# Editing a minibinder against a DUF4440 domain-containing protein

The target is a DUF4440 domain-containing protein from Actinomycetes.

Target sequence: MPINDAKSLHAAWAERFNAKDLDGMLELFEQDAVFVPQPGAPTTGGETRQALSGFLELGLPINLEVRHLYLAGDVALAVADWSIAGTAADGSQVDMAGTTADVLRRGNDGWKFAIDNPLGTA

Starting binder sequence: MSEYVARLLERVARRLSREFGPYEYEEEGNTLIYTFRVGRYPVKAGYNEASFLIYVELRGRRTKIAQLNIERRLRRALEEARALQ

All structures and outcomes here are computed predictions, not experimental measurements.

## Step 1: Y4→H/L53→M

Is Y4→H/L53→M likely to strengthen binding? No, it is probably neutral, so the starting design remains the running best.

In the binder's first helix, histidine rests against target P39 and G40 as tyrosine does. On its fourth strand, methionine keeps leucine's contact with target F55 and also reaches L58 and M96. This wider hydrophobic contact brings no evident net gain.

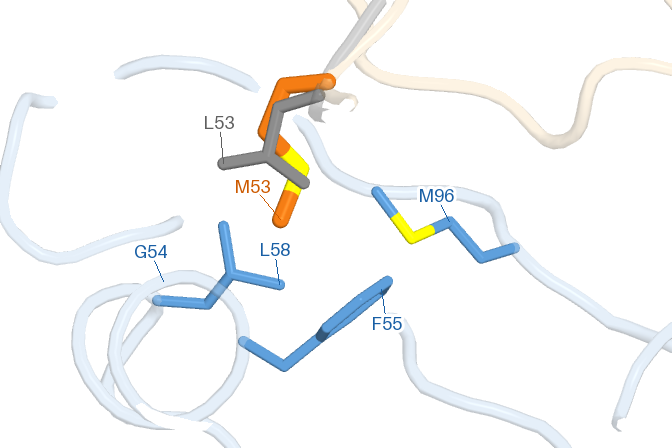
L53→M, with the old side chain in gray, the new one in orange, and target G54, F55, L58 and M96 in blue. Throughout, dashed lines are the polar contacts of just the one model drawn; the description keeps to bonds found in a majority of the models.

## Step 2: V5→L/T63→Y

Where does V5→L/T63→Y stand relative to the running best? It is predicted to fall behind and is dropped.

The larger side chains find no new partners: binder position 5 still meets target Q38, and 63 still meets target Q93. Hydrogen bonds disappear between binder K64 and target S92, and between binder Q67 and target Q38, suggesting that the bulk shifts the fit.

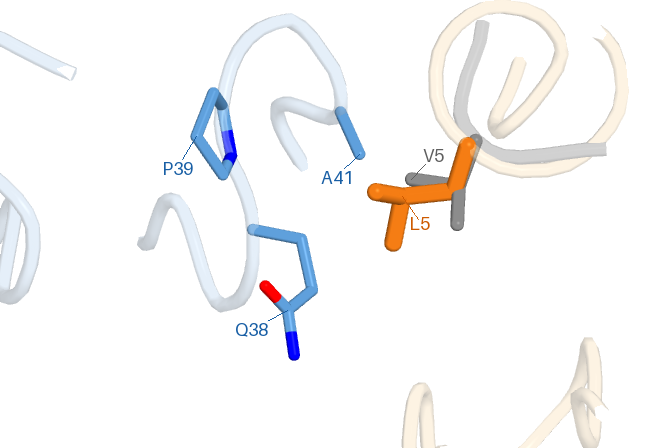
V5→L beside target Q38, P39 and A41.

## Step 3: I54→L/A66→G

What is the predicted binding outcome of I54→L/A66→G? A reduction, so neither edit is kept.

Binder position 54 only grazes target Q38 either way. Glycine at 66 gives up alanine's faint contacts with target Q38, A97 and L119, and binder Q67 loses its hydrogen bond to target Q38. Removing the methyl group may loosen this loop, though the edits are not tested separately.

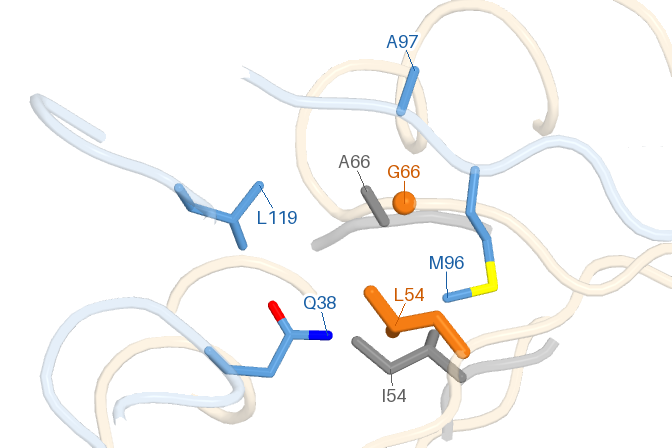
A66→G and I54→L near target Q38, M96, A97 and L119.

## Step 4: K64→Y/A66→M

Can K64→Y/A66→M be regarded as beneficial for engaging the target? Yes, the predicted benefit is large, and this becomes the running best.

Where alanine hardly reaches the surface, binder M66 settles against hydrophobic target W82, M96 and L119. Tyrosine at 64 gives up lysine's salt bridge to target D90 and hydrogen bond to S92, but lies against target L58, S92 and V94 and preserves the backbone pairing with Q93 and D95. Binder Q67 gains a hydrogen bond to the backbone of target P39. Burying more nonpolar surface plausibly outweighs the polar losses, with neither edit earning sole credit.

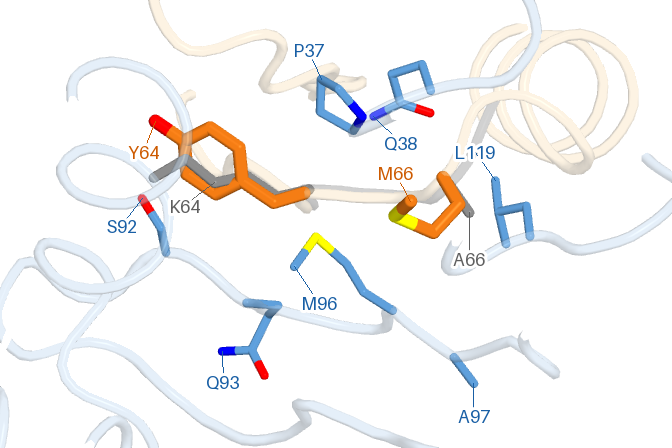
K64→Y and A66→M among target P37, Q38, S92, Q93, M96, A97 and L119.

## Step 5: M1→G/S51→T/R73→Y

Up, down or flat: predicted binding after M1→G/S51→T/R73→Y? Up, and all three edits join the running best.

Threonine, a methyl group larger than serine, turns a glancing contact with target G54 into steady packing. Tyrosine replaces arginine's salt bridge to target D95 with a hydrogen bond, while glycine loses methionine's faint touch on target E47. The firmer packing may help, but its share is uncertain.

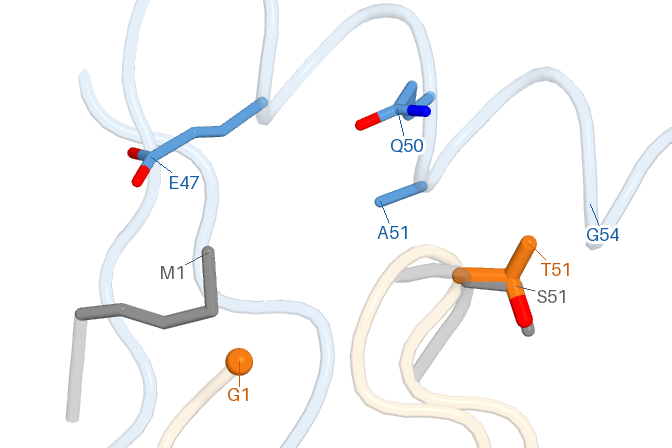
S51→T and M1→G with target E47, Q50, A51 and G54.

## Step 6: R62→L/Y64→F/I65→Y

What is the expected effect of R62→L/Y64→F/I65→Y? It is expected to diminish binding greatly and is discarded.

The contacts do not explain this. Binder L62 and F64 keep their backbone hydrogen bonds, F64 still meets target L58, S92 and V94, and binder position 65 stays marginal. The lost charge, the lost hydroxyl or the added bulk at 65 could each matter.

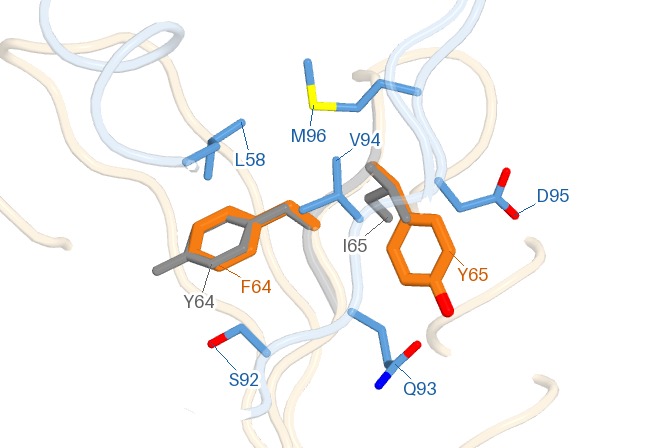
Y64→F and I65→Y beside target L58 and the stretch from S92 to M96.

## Step 7: L53→I/Y64→I

Is L53→I/Y64→I likely to strengthen binding? No, it is predicted to weaken it, and the running best stands.

Binder I53 holds target F55 and L58 but loses G54. Binder I64 keeps the backbone pairing while trading target L58 for M96. Isoleucine is probably too short to span the gap from the target's strand to its helix as tyrosine does.

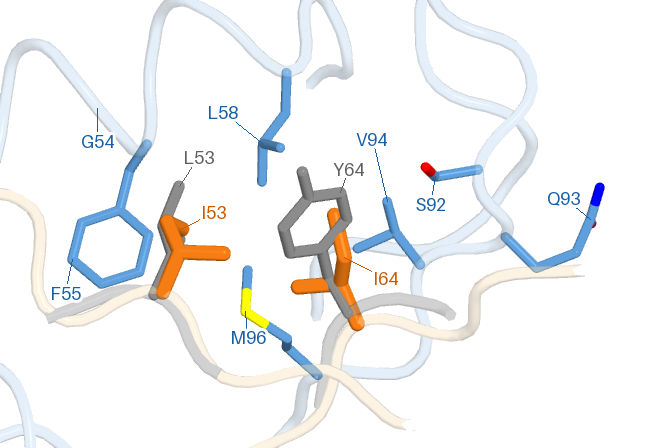
Y64→I and L53→I with target G54, F55, L58, S92, Q93, V94 and M96.

## Step 8: T51→S/M66→T

Where does T51→S/M66→T stand against the running best? Level in predicted binding, so it is not adopted.

Returning to serine costs the packing against target G54. Binder T66 retains target W82, M96 and L119, and adds both packing against A97 and a hydrogen bond to its backbone. Threonine seems tolerable at 66, although a gain at one position could mask a loss at the other.

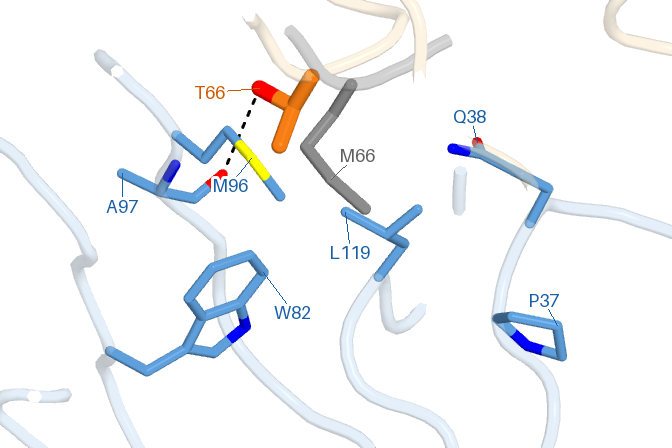
M66→T among target P37, Q38, W82, M96, A97 and L119.

## Step 9: I54→E/R61→N

What is the binding outcome of I54→E/R61→N? A predicted reduction, and both edits are left behind.

In the running best, binder I54 leans on target Q38, which glutamate only skims. Asparagine loses arginine's slight contact with target Q93, and binder Q67 lets go of target P39. Replacing a hydrophobic strand residue with a charge may unsettle the support for this target loop.

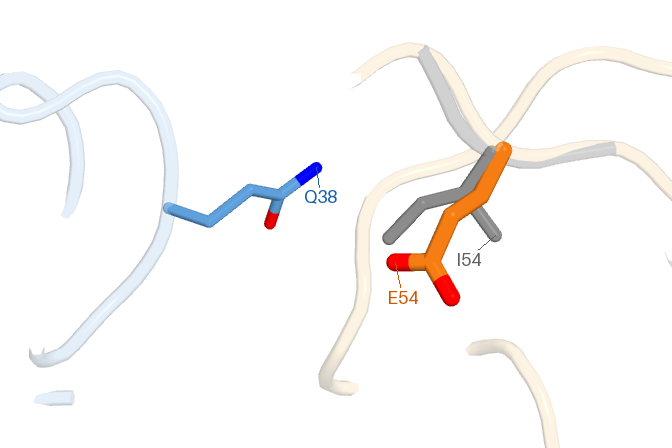
I54→E next to target Q38.

## Step 10: F52→W/R62→G

Can F52→W/R62→G be considered beneficial for binding? No, it is predicted to be highly detrimental and is dropped.

Tryptophan keeps phenylalanine's contacts with target P37, T43 and A51 but exchanges A41 for E47. Glycine still pairs with the backbone of target Q93. These modest changes hardly explain so large a fall; the bigger ring may fit poorly, or arginine may supply something beyond direct contact.

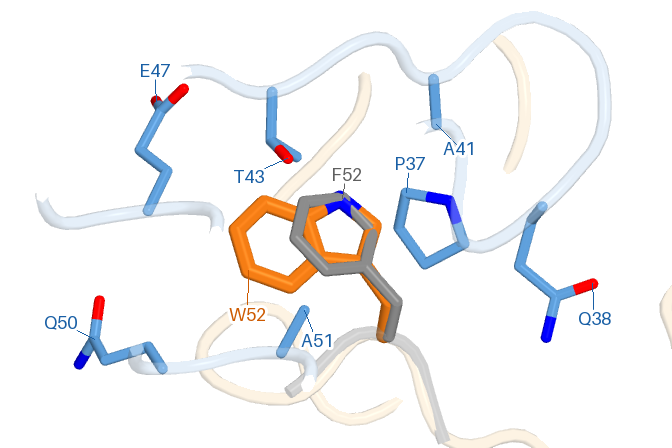
F52→W among target P37, Q38, A41, T43, E47, Q50 and A51.

## Step 11: V12→I/N69→D

Does predicted binding go up, go down or stay flat after V12→I/N69→D? It goes up, making this the running best.

Binder position 12 has no lasting target contact before or after, and D69 merely brushes target D95, where asparagine has no steady partner. These contacts do not account for the gain. Binder M66 now also meets target Q38, so a subtle adjustment of the fold is possible.

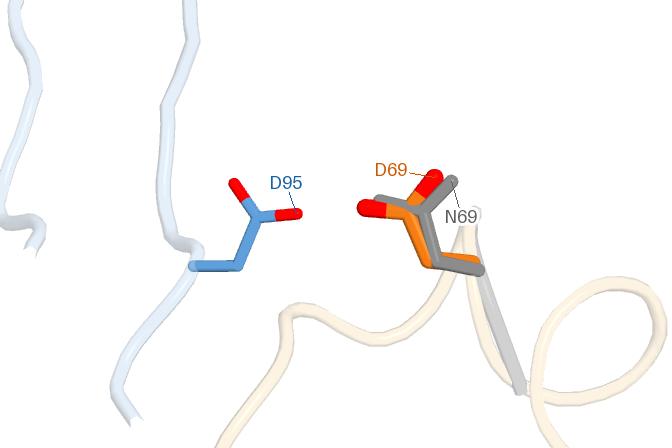
N69→D near target D95.

## Step 12: A50→V/R62→E/M66→F

What effect is expected from A50→V/R62→E/M66→F? Binding is expected to diminish sharply, so the running best is unchanged.

Valine meets target Q50 just as alanine does, and phenylalanine adds target F55 to methionine's partners. Glutamate keeps the backbone bond to target Q93 but loses contact with S92. Reversing the charge beside a target segment carrying D90 and D95 may be costly, though crowding by binder F66 is also possible.

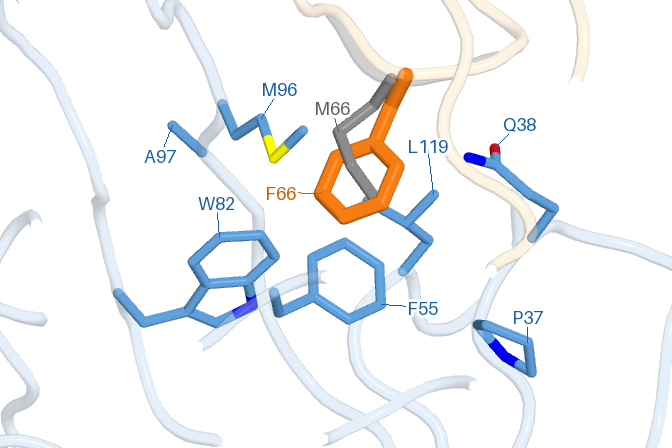
M66→F among target P37, Q38, F55, W82, M96, A97 and L119.

## Step 13: L53→F/Y64→L

Is L53→F/Y64→L likely to improve binding? No, weaker binding is predicted, and the pair is set aside.

Both new side chains reach target M96, but leucine at 64 loses target L58 and S92. Binder Y4, T51 and I54 also lose contacts. As with isoleucine, an aliphatic residue at 64 seems a poor substitute for tyrosine, and the ring at 53 may displace its neighbors.

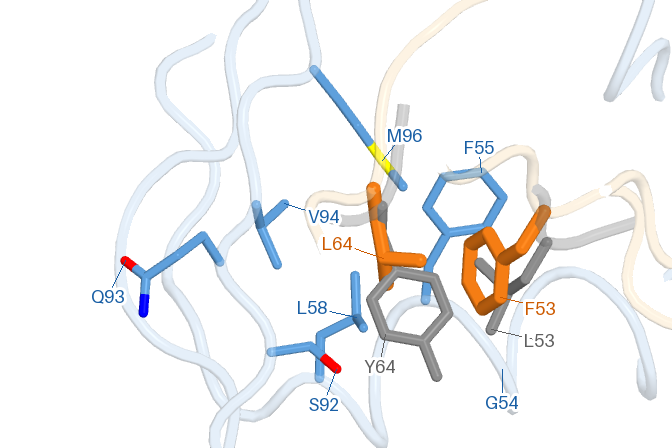
Y64→L and L53→F with target G54, F55, L58, S92, Q93, V94 and M96.

## Step 14: R62→H/D69→H

How does R62→H/D69→H compare with the running best? It is far behind in predicted binding and is not kept.

Binder H62 preserves arginine's contacts with target S92 and Q93. Binder H69 loses the light touch on target D95, and binder M66 loses target Q38. Such small differences leave the size of the drop unexplained. Histidine is mostly uncharged at neutral pH, so arginine's missing charge is again a candidate.

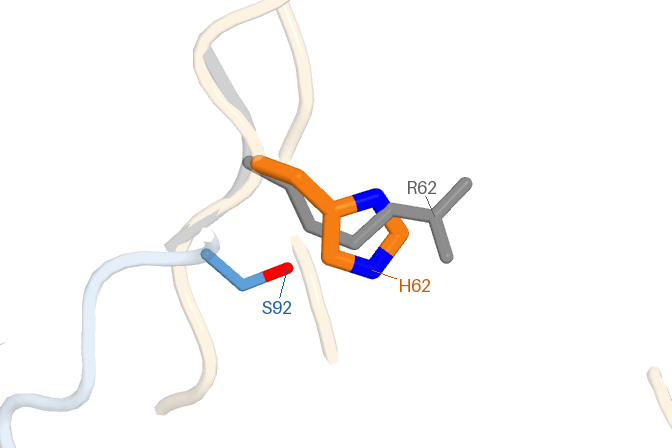
R62→H beside target S92.

## Step 15: R62→M/Y64→G

What is the binding outcome of R62→M/Y64→G? A large predicted reduction, so both edits are discarded.

The backbone pairing with target Q93 and D95 survives. However, methionine loses target S92, and glycine forfeits all of tyrosine's packing against target L58, S92 and V94. Strand pairing apparently cannot make up for these side chains.

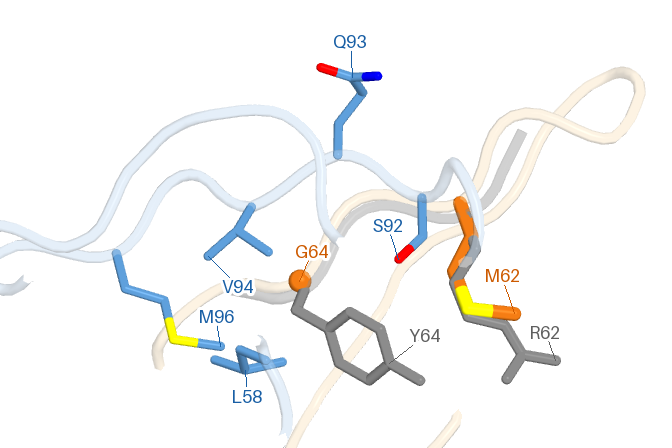
Y64→G and R62→M with target L58, S92, Q93, V94 and M96.

## Step 16: F52→M/L53→F/I65→A

Can F52→M/L53→F/I65→A be regarded as helpful for engaging the target? No, it is computed to be detrimental, and the running best stays.

Methionine gains packing against target Q38 but loses T43 and A51, suggesting that a ring covers this patch better. Alanine loses a faint contact with target Q38. Binder F53 again reaches target M96, accompanied by the same losses at binder Y4, T51 and I54 as in step 13.

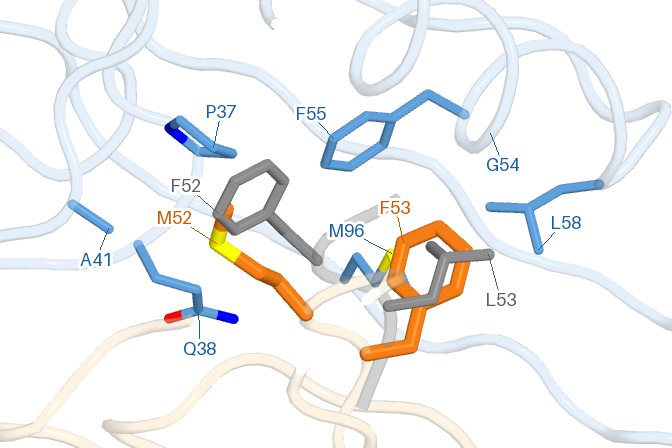
F52→M and L53→F with target P37, Q38, A41, G54, F55, L58 and M96.

## Step 17: A50→V/Q67→D

Up, down or flat: predicted binding after A50→V/Q67→D? Far down, so neither edit is carried forward.

Binder position 50 still meets target Q50. Glutamine at 67 nestles against target Q38 and P39 and hydrogen-bonds to both, whereas aspartate retains only the packing against P39. Shorter and lacking an amide donor, it probably cannot satisfy this loop's backbone.

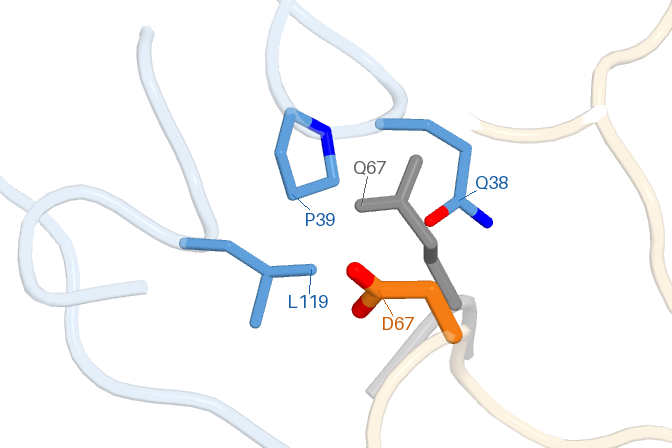
Q67→D near target Q38, P39 and L119.

## Step 18: Q67→L/D69→Y

What is the expected effect of Q67→L/D69→Y? It is expected to diminish binding and is not adopted.

Leucine preserves the packing against target Q38 and P39 and the backbone hydrogen bond to Q38, but its side chain cannot bond to P39. Tyrosine grazes target A97 instead of D95, and binder V5 loses target Q38. Keeping more of glutamine's contacts may be why this loss is milder than with aspartate.

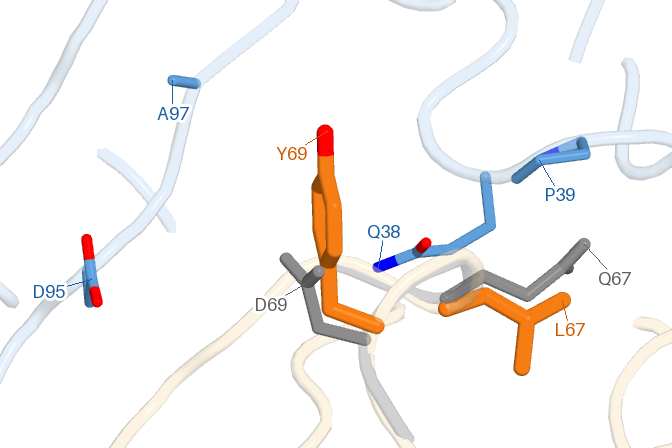
Q67→L and D69→Y with target Q38, P39, D95 and A97.

## The resulting design

The best design overall comes from step 11 and carries M1→G/V12→I/S51→T/K64→Y/A66→M/N69→D/R73→Y. It is predicted to bind far better than the start, with a confidently modelled interface.

Final binder sequence: GSEYVARLLERIARRLSREFGPYEYEEEGNTLIYTFRVGRYPVKAGYNEATFLIYVELRGRRTYIMQLDIERYLRRALEEARALQ

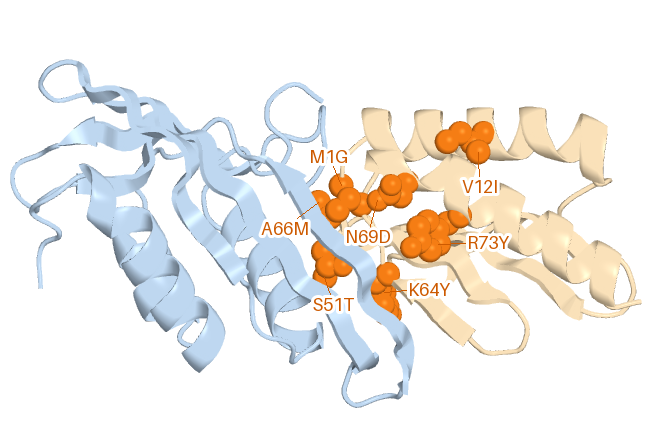
The final complex, with the target in pale blue, the binder in pale orange and side chains that differ from the start as orange spheres.

## What this target wants from a binder

The predictions favor a binder strand whose positions 62 and 64 pair with the backbone of target Q93 and D95. Tyrosine is preferred at 64, where it reaches target L58, S92 and V94. Arginine looks worth keeping at 62: every replacement accompanies a large predicted loss, although none is tested alone.

At binder position 66, they favor a side chain that reaches target W82, M96 and L119, with methionine retained and threonine a possible alternative. The target loop from P37 to T43 is best served by binder F52's ring and binder Q67's hydrogen-bonding amide, supported by binder Y4, V5 and I54. Binder T51 and L53 suit the target helix at G54, F55 and L58, while binder Y73 offers target D95 a hydrogen bond.

The predictions argue against glycine at binder positions 64 and 66, aliphatic residues at 64, acidic residues at 54, 62 and 67, and extra bulk such as W52, F53 or F66. Because every step combines edits, these preferences remain inferences, and additional contacts alone do not guarantee better predicted binding.